Engineer: The target is a DUF1871 family protein from Clostridium: MEDRNGRINLIKVQKIINDWDPIGLMKHAPDDEYESEIIQIIHKLLDTDTVEELAKIIRDIFVQAFGEDMFCKTIEECMVVARNIMK

The starting design is a 94-residue minibinder: PREELIRKLEEYKENGGDPEELADLVEEVLEFHSQIKSEETKELFREYAEYLREKYEEGEEDVDYSLGNYAIVEAKKEPGVDEEILKKLFNILQ

Predicted complex (target, then binder):
């Protein structure tokens, strides 16, 4: 059974990731193009203690999904995103 | 063929160009990947080339790249695509 905090985190993370749009797809791709990555982030968030740890997880998720050739965001950019997710 | 397309993509990135030249490159990238069977994926490349030609005819210099980025994402799902060529095109669209 998913609690209310789980649904609030989904909405929050979905908005943050879609607004970030790290691959540059959102004008033309379906709104759920990042859904798999968002779900993975939320799953990992439960076991993540620091912004730095989450930033590395975000980077790894997107590199796995799109490759290093398409995911070019720095760890520092991932830190900004992670900080927003965790605040 | 392959080396020539890579050189063209690199020259466009380095020197820049107009949207019609980019549309030609997008079409060449699609033609190089004749093995792509997904009609939807091929149509994304054709739509992007058409968009670029329309912007050239309108005299627009600021073009949107997101449709091109999406076409590349979908093409990378196809077996046997040339990832270096797709990377070179993606780098242009940044």
């Amino acid at each position: 059974m998913e609690d209310r905090n789980g649904r609030i985190n989904l909405i929050k993370v979905q908005k943050i990731i879609n607004d970030w749009d790290p691959i540059g797809l959102m004008k033309h791709a379906p709104d759920d193009e990042y859904e798999s990555e968002i779900i993975q982030i939320i799953h990992k968030l439960l076991d993540t203690d620091t912004v730095e740890e989450l930033a590395k997880i975000i980077r790894d998720i997107f590199v796995q999904a799109f490759g290093e050739d398409m995911f070019c965001k720095t760890i520092e950019e991932c830190m900004v995103v992670a900080r927003n997710i965790m605040k | 063929p392959r080396e020539e397309l890579i050189r063209k993509l690199e020259e466009y990135k380095e020197n820049g160009g107009d949207p019609e030249e980019l549309a030609d490159l997008v079409e060449e990238v699609l033609e190089f990947h004749s093995q792509i069977k997904s009609e939807e994926t091929k149509e994304l490349f054709r739509e992007y080339a058409e968009y670029l030609r329309e912007k050239y005819e309108e005299g627009e210099e600021d073009v949107d790249y997101s449709l091109g980025n999406y076409a590349i994402v979908e093409a990378k799902k196809e077996p046997g695509v040339d990832e270096e060529i797709l990377k070179k095109l993606f780098n242009i669209l940044q």

How does it sit?

Analyst: All structures and outcomes here come from computation, not experiment. The binder's helix 4 lies along the target's loop residues G24 to P30 and reaches its F66 and M70, while helix 5 meets target D69 and M70. Each mutant is compared with the template, the best design so far.

Engineer: Binder K76, in helix 4, forms a salt bridge with target D69 and rests against M70. Is my colleague right that K76R binds more poorly?

Analyst: Yes, according to the prediction, and the mutant has no reliable placement. Arginine keeps the charge, so lysine's slimmer tip may matter.

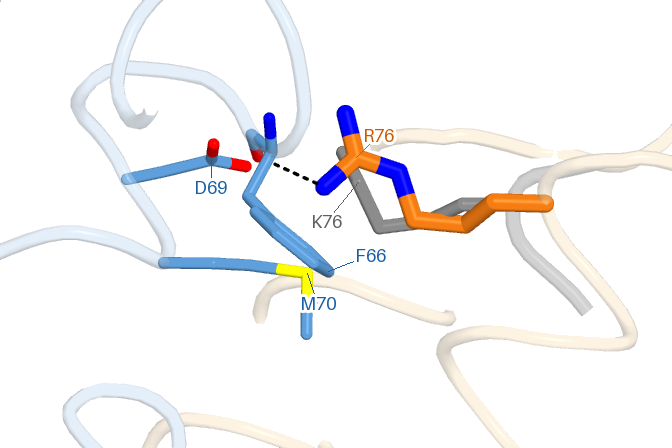
K76R near target F66, D69 and M70, with the old side chain gray, the new one orange and target residues blue. Here and below, any dashes link polar atoms that lie close in one sampled model; the text goes by what most predictions agree on, which may be fewer bonds.

Engineer: Binder N69, in helix 4, hydrogen-bonds to the target's G24 backbone, and K87, in helix 5, leans on target D69. Weaker or stronger with N69Y+K76F+K87N?

Analyst: Predicted weaker, with an uncertain pose. Losing the amide and both positive charges could cost polar contacts, but the edits can't be separated.

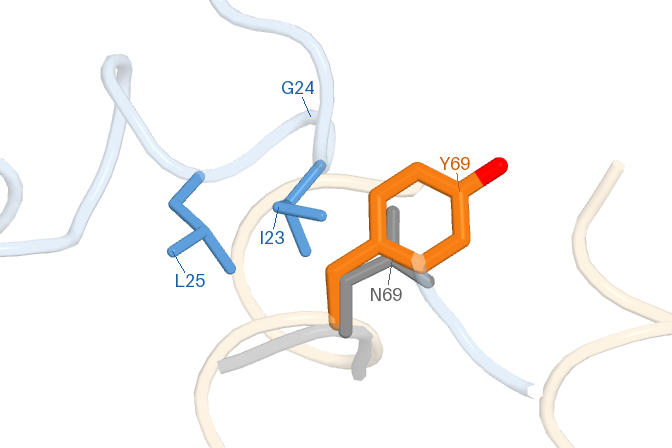
N69Y, laid onto the template's pose, near target I23, G24 and L25.

Engineer: Binder F90, in helix 5, touches target M70. Does F90Y weaken or strengthen the association?

Analyst: It strengthens it in the model and becomes the template. Y90 lies against target I23 and M70 and hydrogen-bonds to their backbones. The ring likely preserves the nonpolar contact while the hydroxyl anchors it.

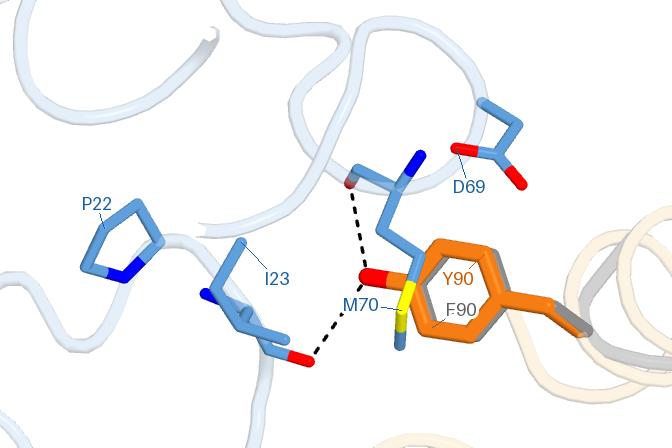
F90Y beside target P22, I23, D69 and M70.

Engineer: Binder I72, in helix 4, also touches target M70. What does I72L do to the complex?

Analyst: It weakens it sharply in the prediction, leaving no dependable pose. Leucine is the same size but branches farther from the backbone, so shape is the likely problem.

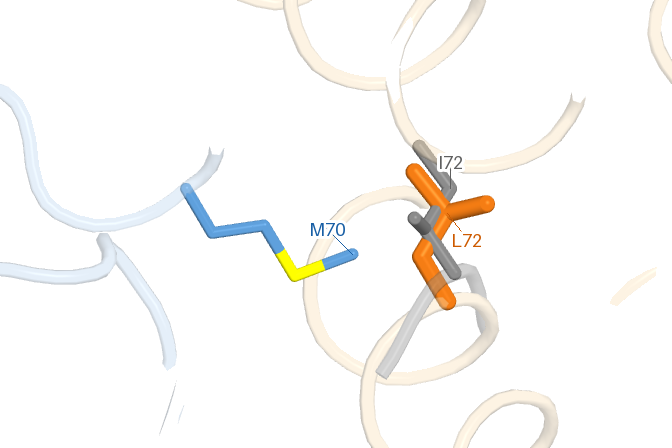
I72L beside target M70.

Engineer: Binder N69 now bonds to the backbone of target I23 and G24, and E83, in helix 5, sits near the like-charged target D69. Should I worry about N69V+E83R?

Analyst: Yes, binding is predicted to worsen, and the placement is doubtful. Valine has no side-chain hydrogen bonds to offer, which may outweigh any relief of repulsion, though neither edit is isolated.

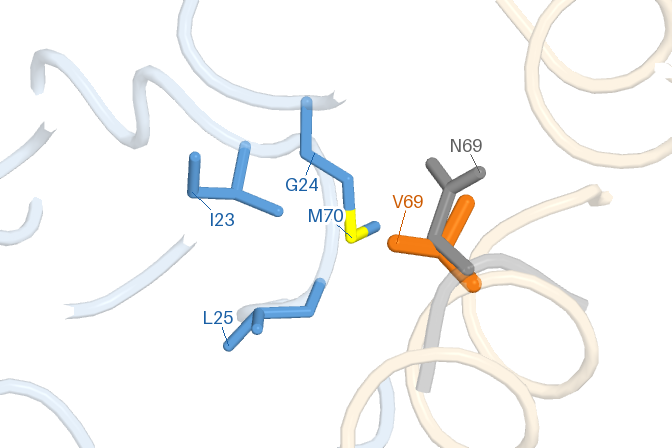
N69V near target I23, G24, L25 and M70.

Engineer: Binder E74, in helix 4, is close to another acid, target E33. Would E74Q bind weaker or stronger?

Analyst: Probably neither: the predictions are roughly equal, and the template stays. Q74 makes no lasting target contact, so that repulsion seems to cost little.

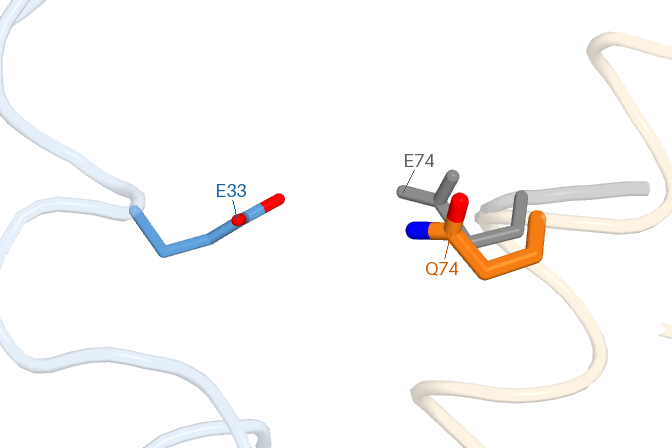
E74Q near target E33.

Engineer: Binder Y70, in helix 4, covers target A29 and P30, loop residue P79 has no regular partner, and K87 still meets target D69. My colleague expects Y70W+P79E+K87V to bind more poorly. Does it?

Analyst: No, it is predicted to bind more strongly, and all three edits enter the template. W70 extends to target H28, V87 keeps touching target D69, and E79 stays free.

Elsewhere, binder D64, already paired with target K27, now also rests against it and hydrogen-bonds to target H28. Binder K77 gains a salt bridge with target E33. Binder V73 leaves target M70, while K76 loses its bridge to target D69 and E83 no longer sits near that acid. The broader ring plausibly covers the loop better, but credit belongs to the set.

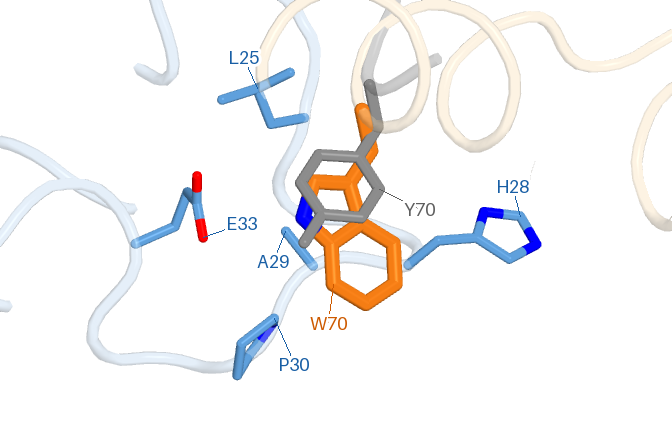
Y70W among target L25, H28, A29, P30 and E33.

Engineer: Binder D64, in the loop before helix 4, holds target K27 and H28, and L67, in that helix, touches the same histidine. Weaker or stronger with D64E+L67Y?

Analyst: Weaker, by prediction. Both new residues keep the old contacts, so those don't explain the loss.

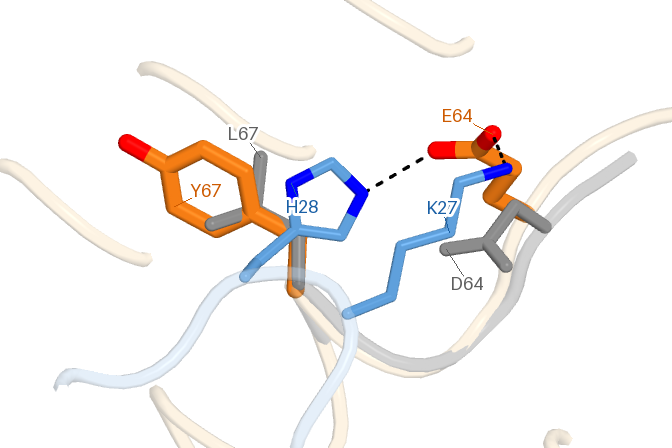
D64E+L67Y beside target K27 and H28.

Engineer: Binder D64 and helix 4's K77 form salt bridges with target K27 and E33, respectively. Does D64S+K77S weaken or strengthen the association?

Analyst: It weakens it greatly in the model, and no trustworthy pose emerges. Serine is short and uncharged, so losing the bridges is the likely cause, with each one's share unknown.

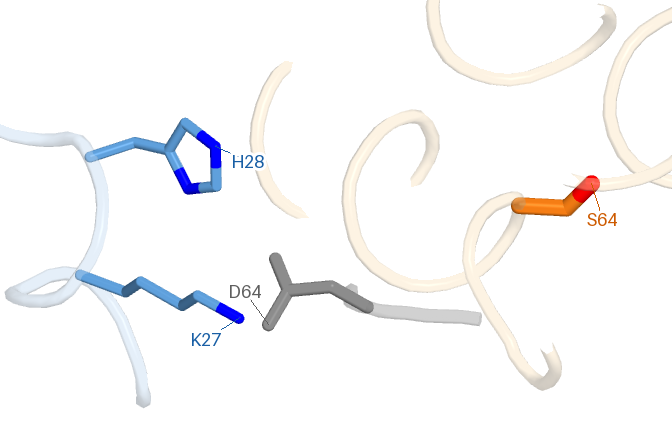
D64S, laid onto the template's pose, near target K27 and H28.

Engineer: Binder I72 now only grazes target M70. What does I72V do to the complex?

Analyst: Nothing notable is predicted, so the template is unchanged. V72 sits against target M70. Valine branches next to the backbone as isoleucine does, which may be why it is tolerated where leucine is not.

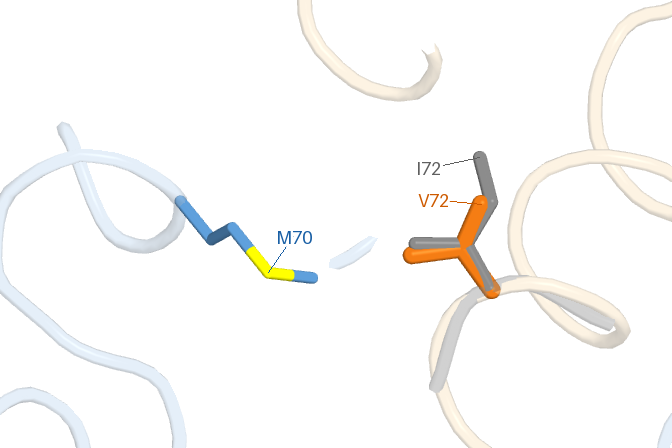
I72V beside target M70.

Engineer: Binder N91, in helix 5, just brushes target D69. I'm worried N91I might wreck binding. Should I be?

Analyst: No, it is expected to enhance it, and it joins the template. I91 makes the same faint contact, and binder D64 loses its hydrogen bond to target H28, so the contacts don't account for the gain.

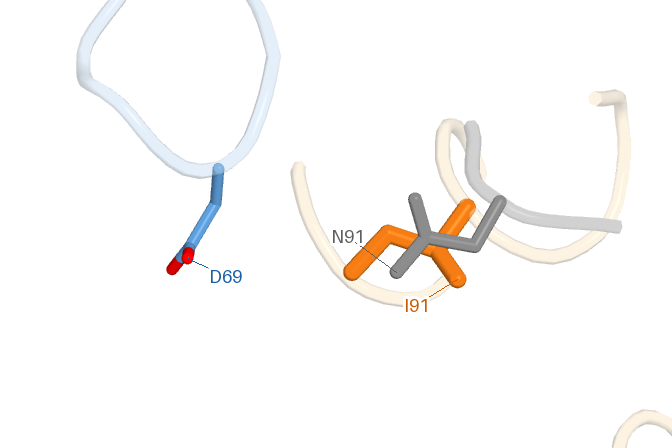
N91I near target D69.

Engineer: Binder W70 now spans target H28, A29, P30 and E33, hydrogen-bonding to the last. Binder E83 and the terminal Q94 have no stable target contact. Would W70Y+E83D+Q94N bind weaker or stronger?

Analyst: Weaker, the prediction says. Y70 touches the same residues without the hydrogen bond, while D83 and N94 stay free. That suggests tryptophan's ring NH is useful, though the other edits could contribute.

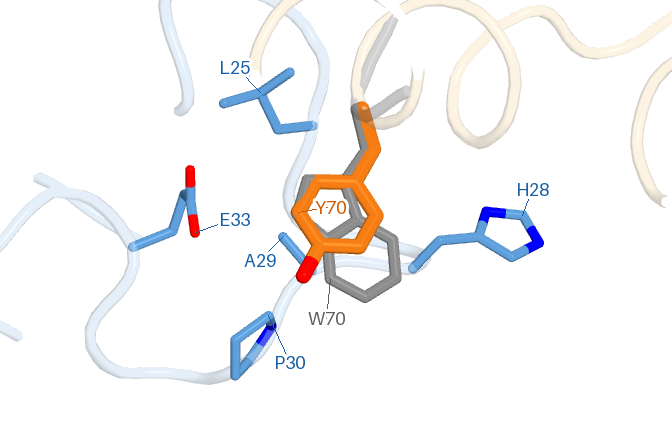
W70Y among target L25, H28, A29, P30 and E33.

Engineer: In helix 4, binder L67 contacts target H28, and V73 nestles against target L25 and F66. My colleague thinks L67F+V73A binds more poorly. Is that so?

Analyst: Yes, far more poorly in the model, with no credible pose. Alanine may underfill the nonpolar patch, or phenylalanine may fit badly beside the histidine.

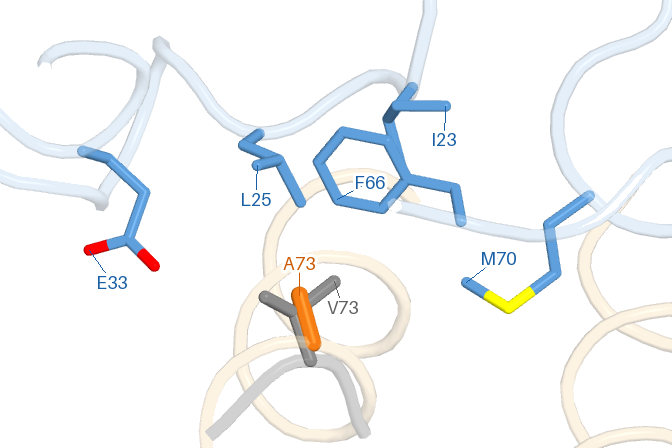
V73A, laid onto the template's pose, near target I23, L25, E33, F66 and M70.

Engineer: Neither binder Y65 nor I72, both in helix 4, contacts this target consistently in the current template. Weaker or stronger with Y65S+I72V?

Analyst: Predicted stronger, and both edits carry forward. S65 has no regular partner and V72 only skims target M70, so the contacts offer little explanation. The earlier neutral I72V result points toward Y65S, but that comparison uses a different template.

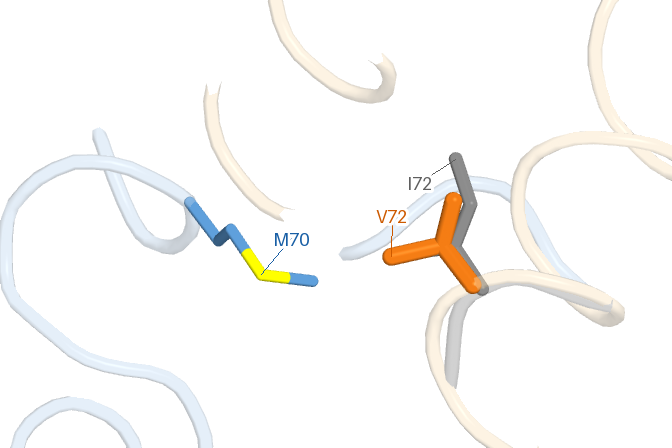
I72V near target M70.

Engineer: Along helix 4, binder S66 hydrogen-bonds to target H28, V73 meets target L25 and F66, and E74 remains near target E33. Does S66G+V73I+E74Y weaken or strengthen the association?

Analyst: It weakens it severely in the prediction, and the pose is unresolved. Glycine drops the hydroxyl and can loosen a helix, while the larger side chains may crowd the interface. Any of these could be responsible.

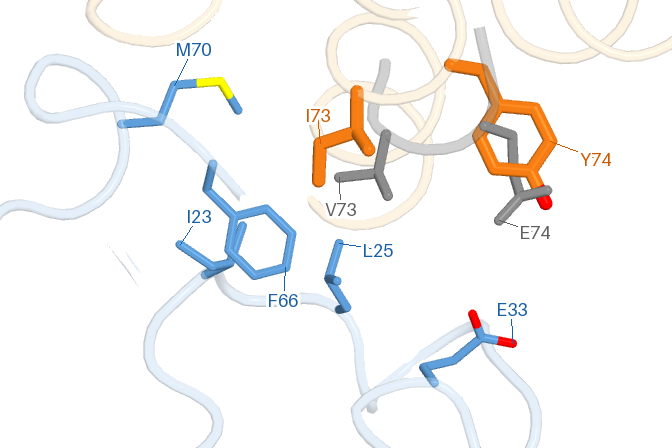
V73I+E74Y near target I23, L25, E33, F66 and M70.

Engineer: Binder N69 still bonds to the target's I23 and G24 backbone, V73 sits on target L25 and F66, and K76 on target M70. What does N69A+V73L+K76D do to the complex?

Analyst: The computed binding is much weaker, with no convincing placement. The mutant removes the amide, enlarges the valine and puts an acid near target D69, all plausible costs.

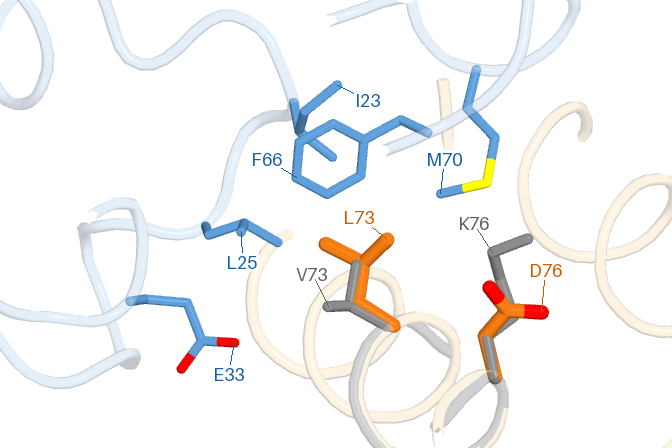
V73L+K76D, laid onto the template's pose, near target I23, L25, E33, F66 and M70.

Engineer: Which design comes out best overall?

Analyst: The one with Y65S+Y70W+I72V+P79E+K87V+F90Y+N91I. It is predicted to bind far better than the start, with a confidently modelled interface: PREELIRKLEEYKENGGDPEELADLVEEVLEFHSQIKSEETKELFREYAEYLREKYEEGEEDVDSSLGNWAVVEAKKEEGVDEEILVKLYIILQ

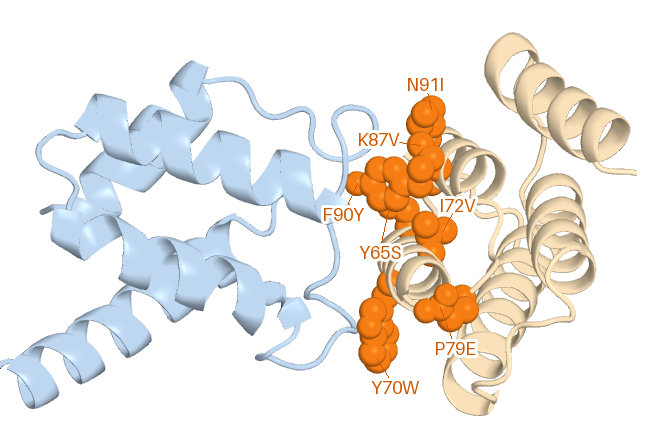
The final complex, with the target pale blue, the binder pale orange and side chains that differ from the start as orange spheres.

Engineer: So what does this target want from a binder?

Analyst: The predictions favor aromatic rings that also hydrogen-bond: Y90 against target I23 and M70, and W70 across target H28 to P30, bonding to E33. They favor keeping binder N69 on the target's I23 and G24 backbone, S66 and L67 at target H28, and the salt bridges from D64 and K77 to target K27 and E33. For nonpolar contact, they favor binder V73 on target L25 and F66, with K76 and V87 against target M70. Isoleucine at binder 91 helps for unclear reasons, and removing the charge at 74 gains nothing.

They argue against leucine at binder 72, where valine or isoleucine serves, and arginine at 76. Replacing binder D64, L67, N69 or V73 also looks risky, though that evidence comes only from combined edits.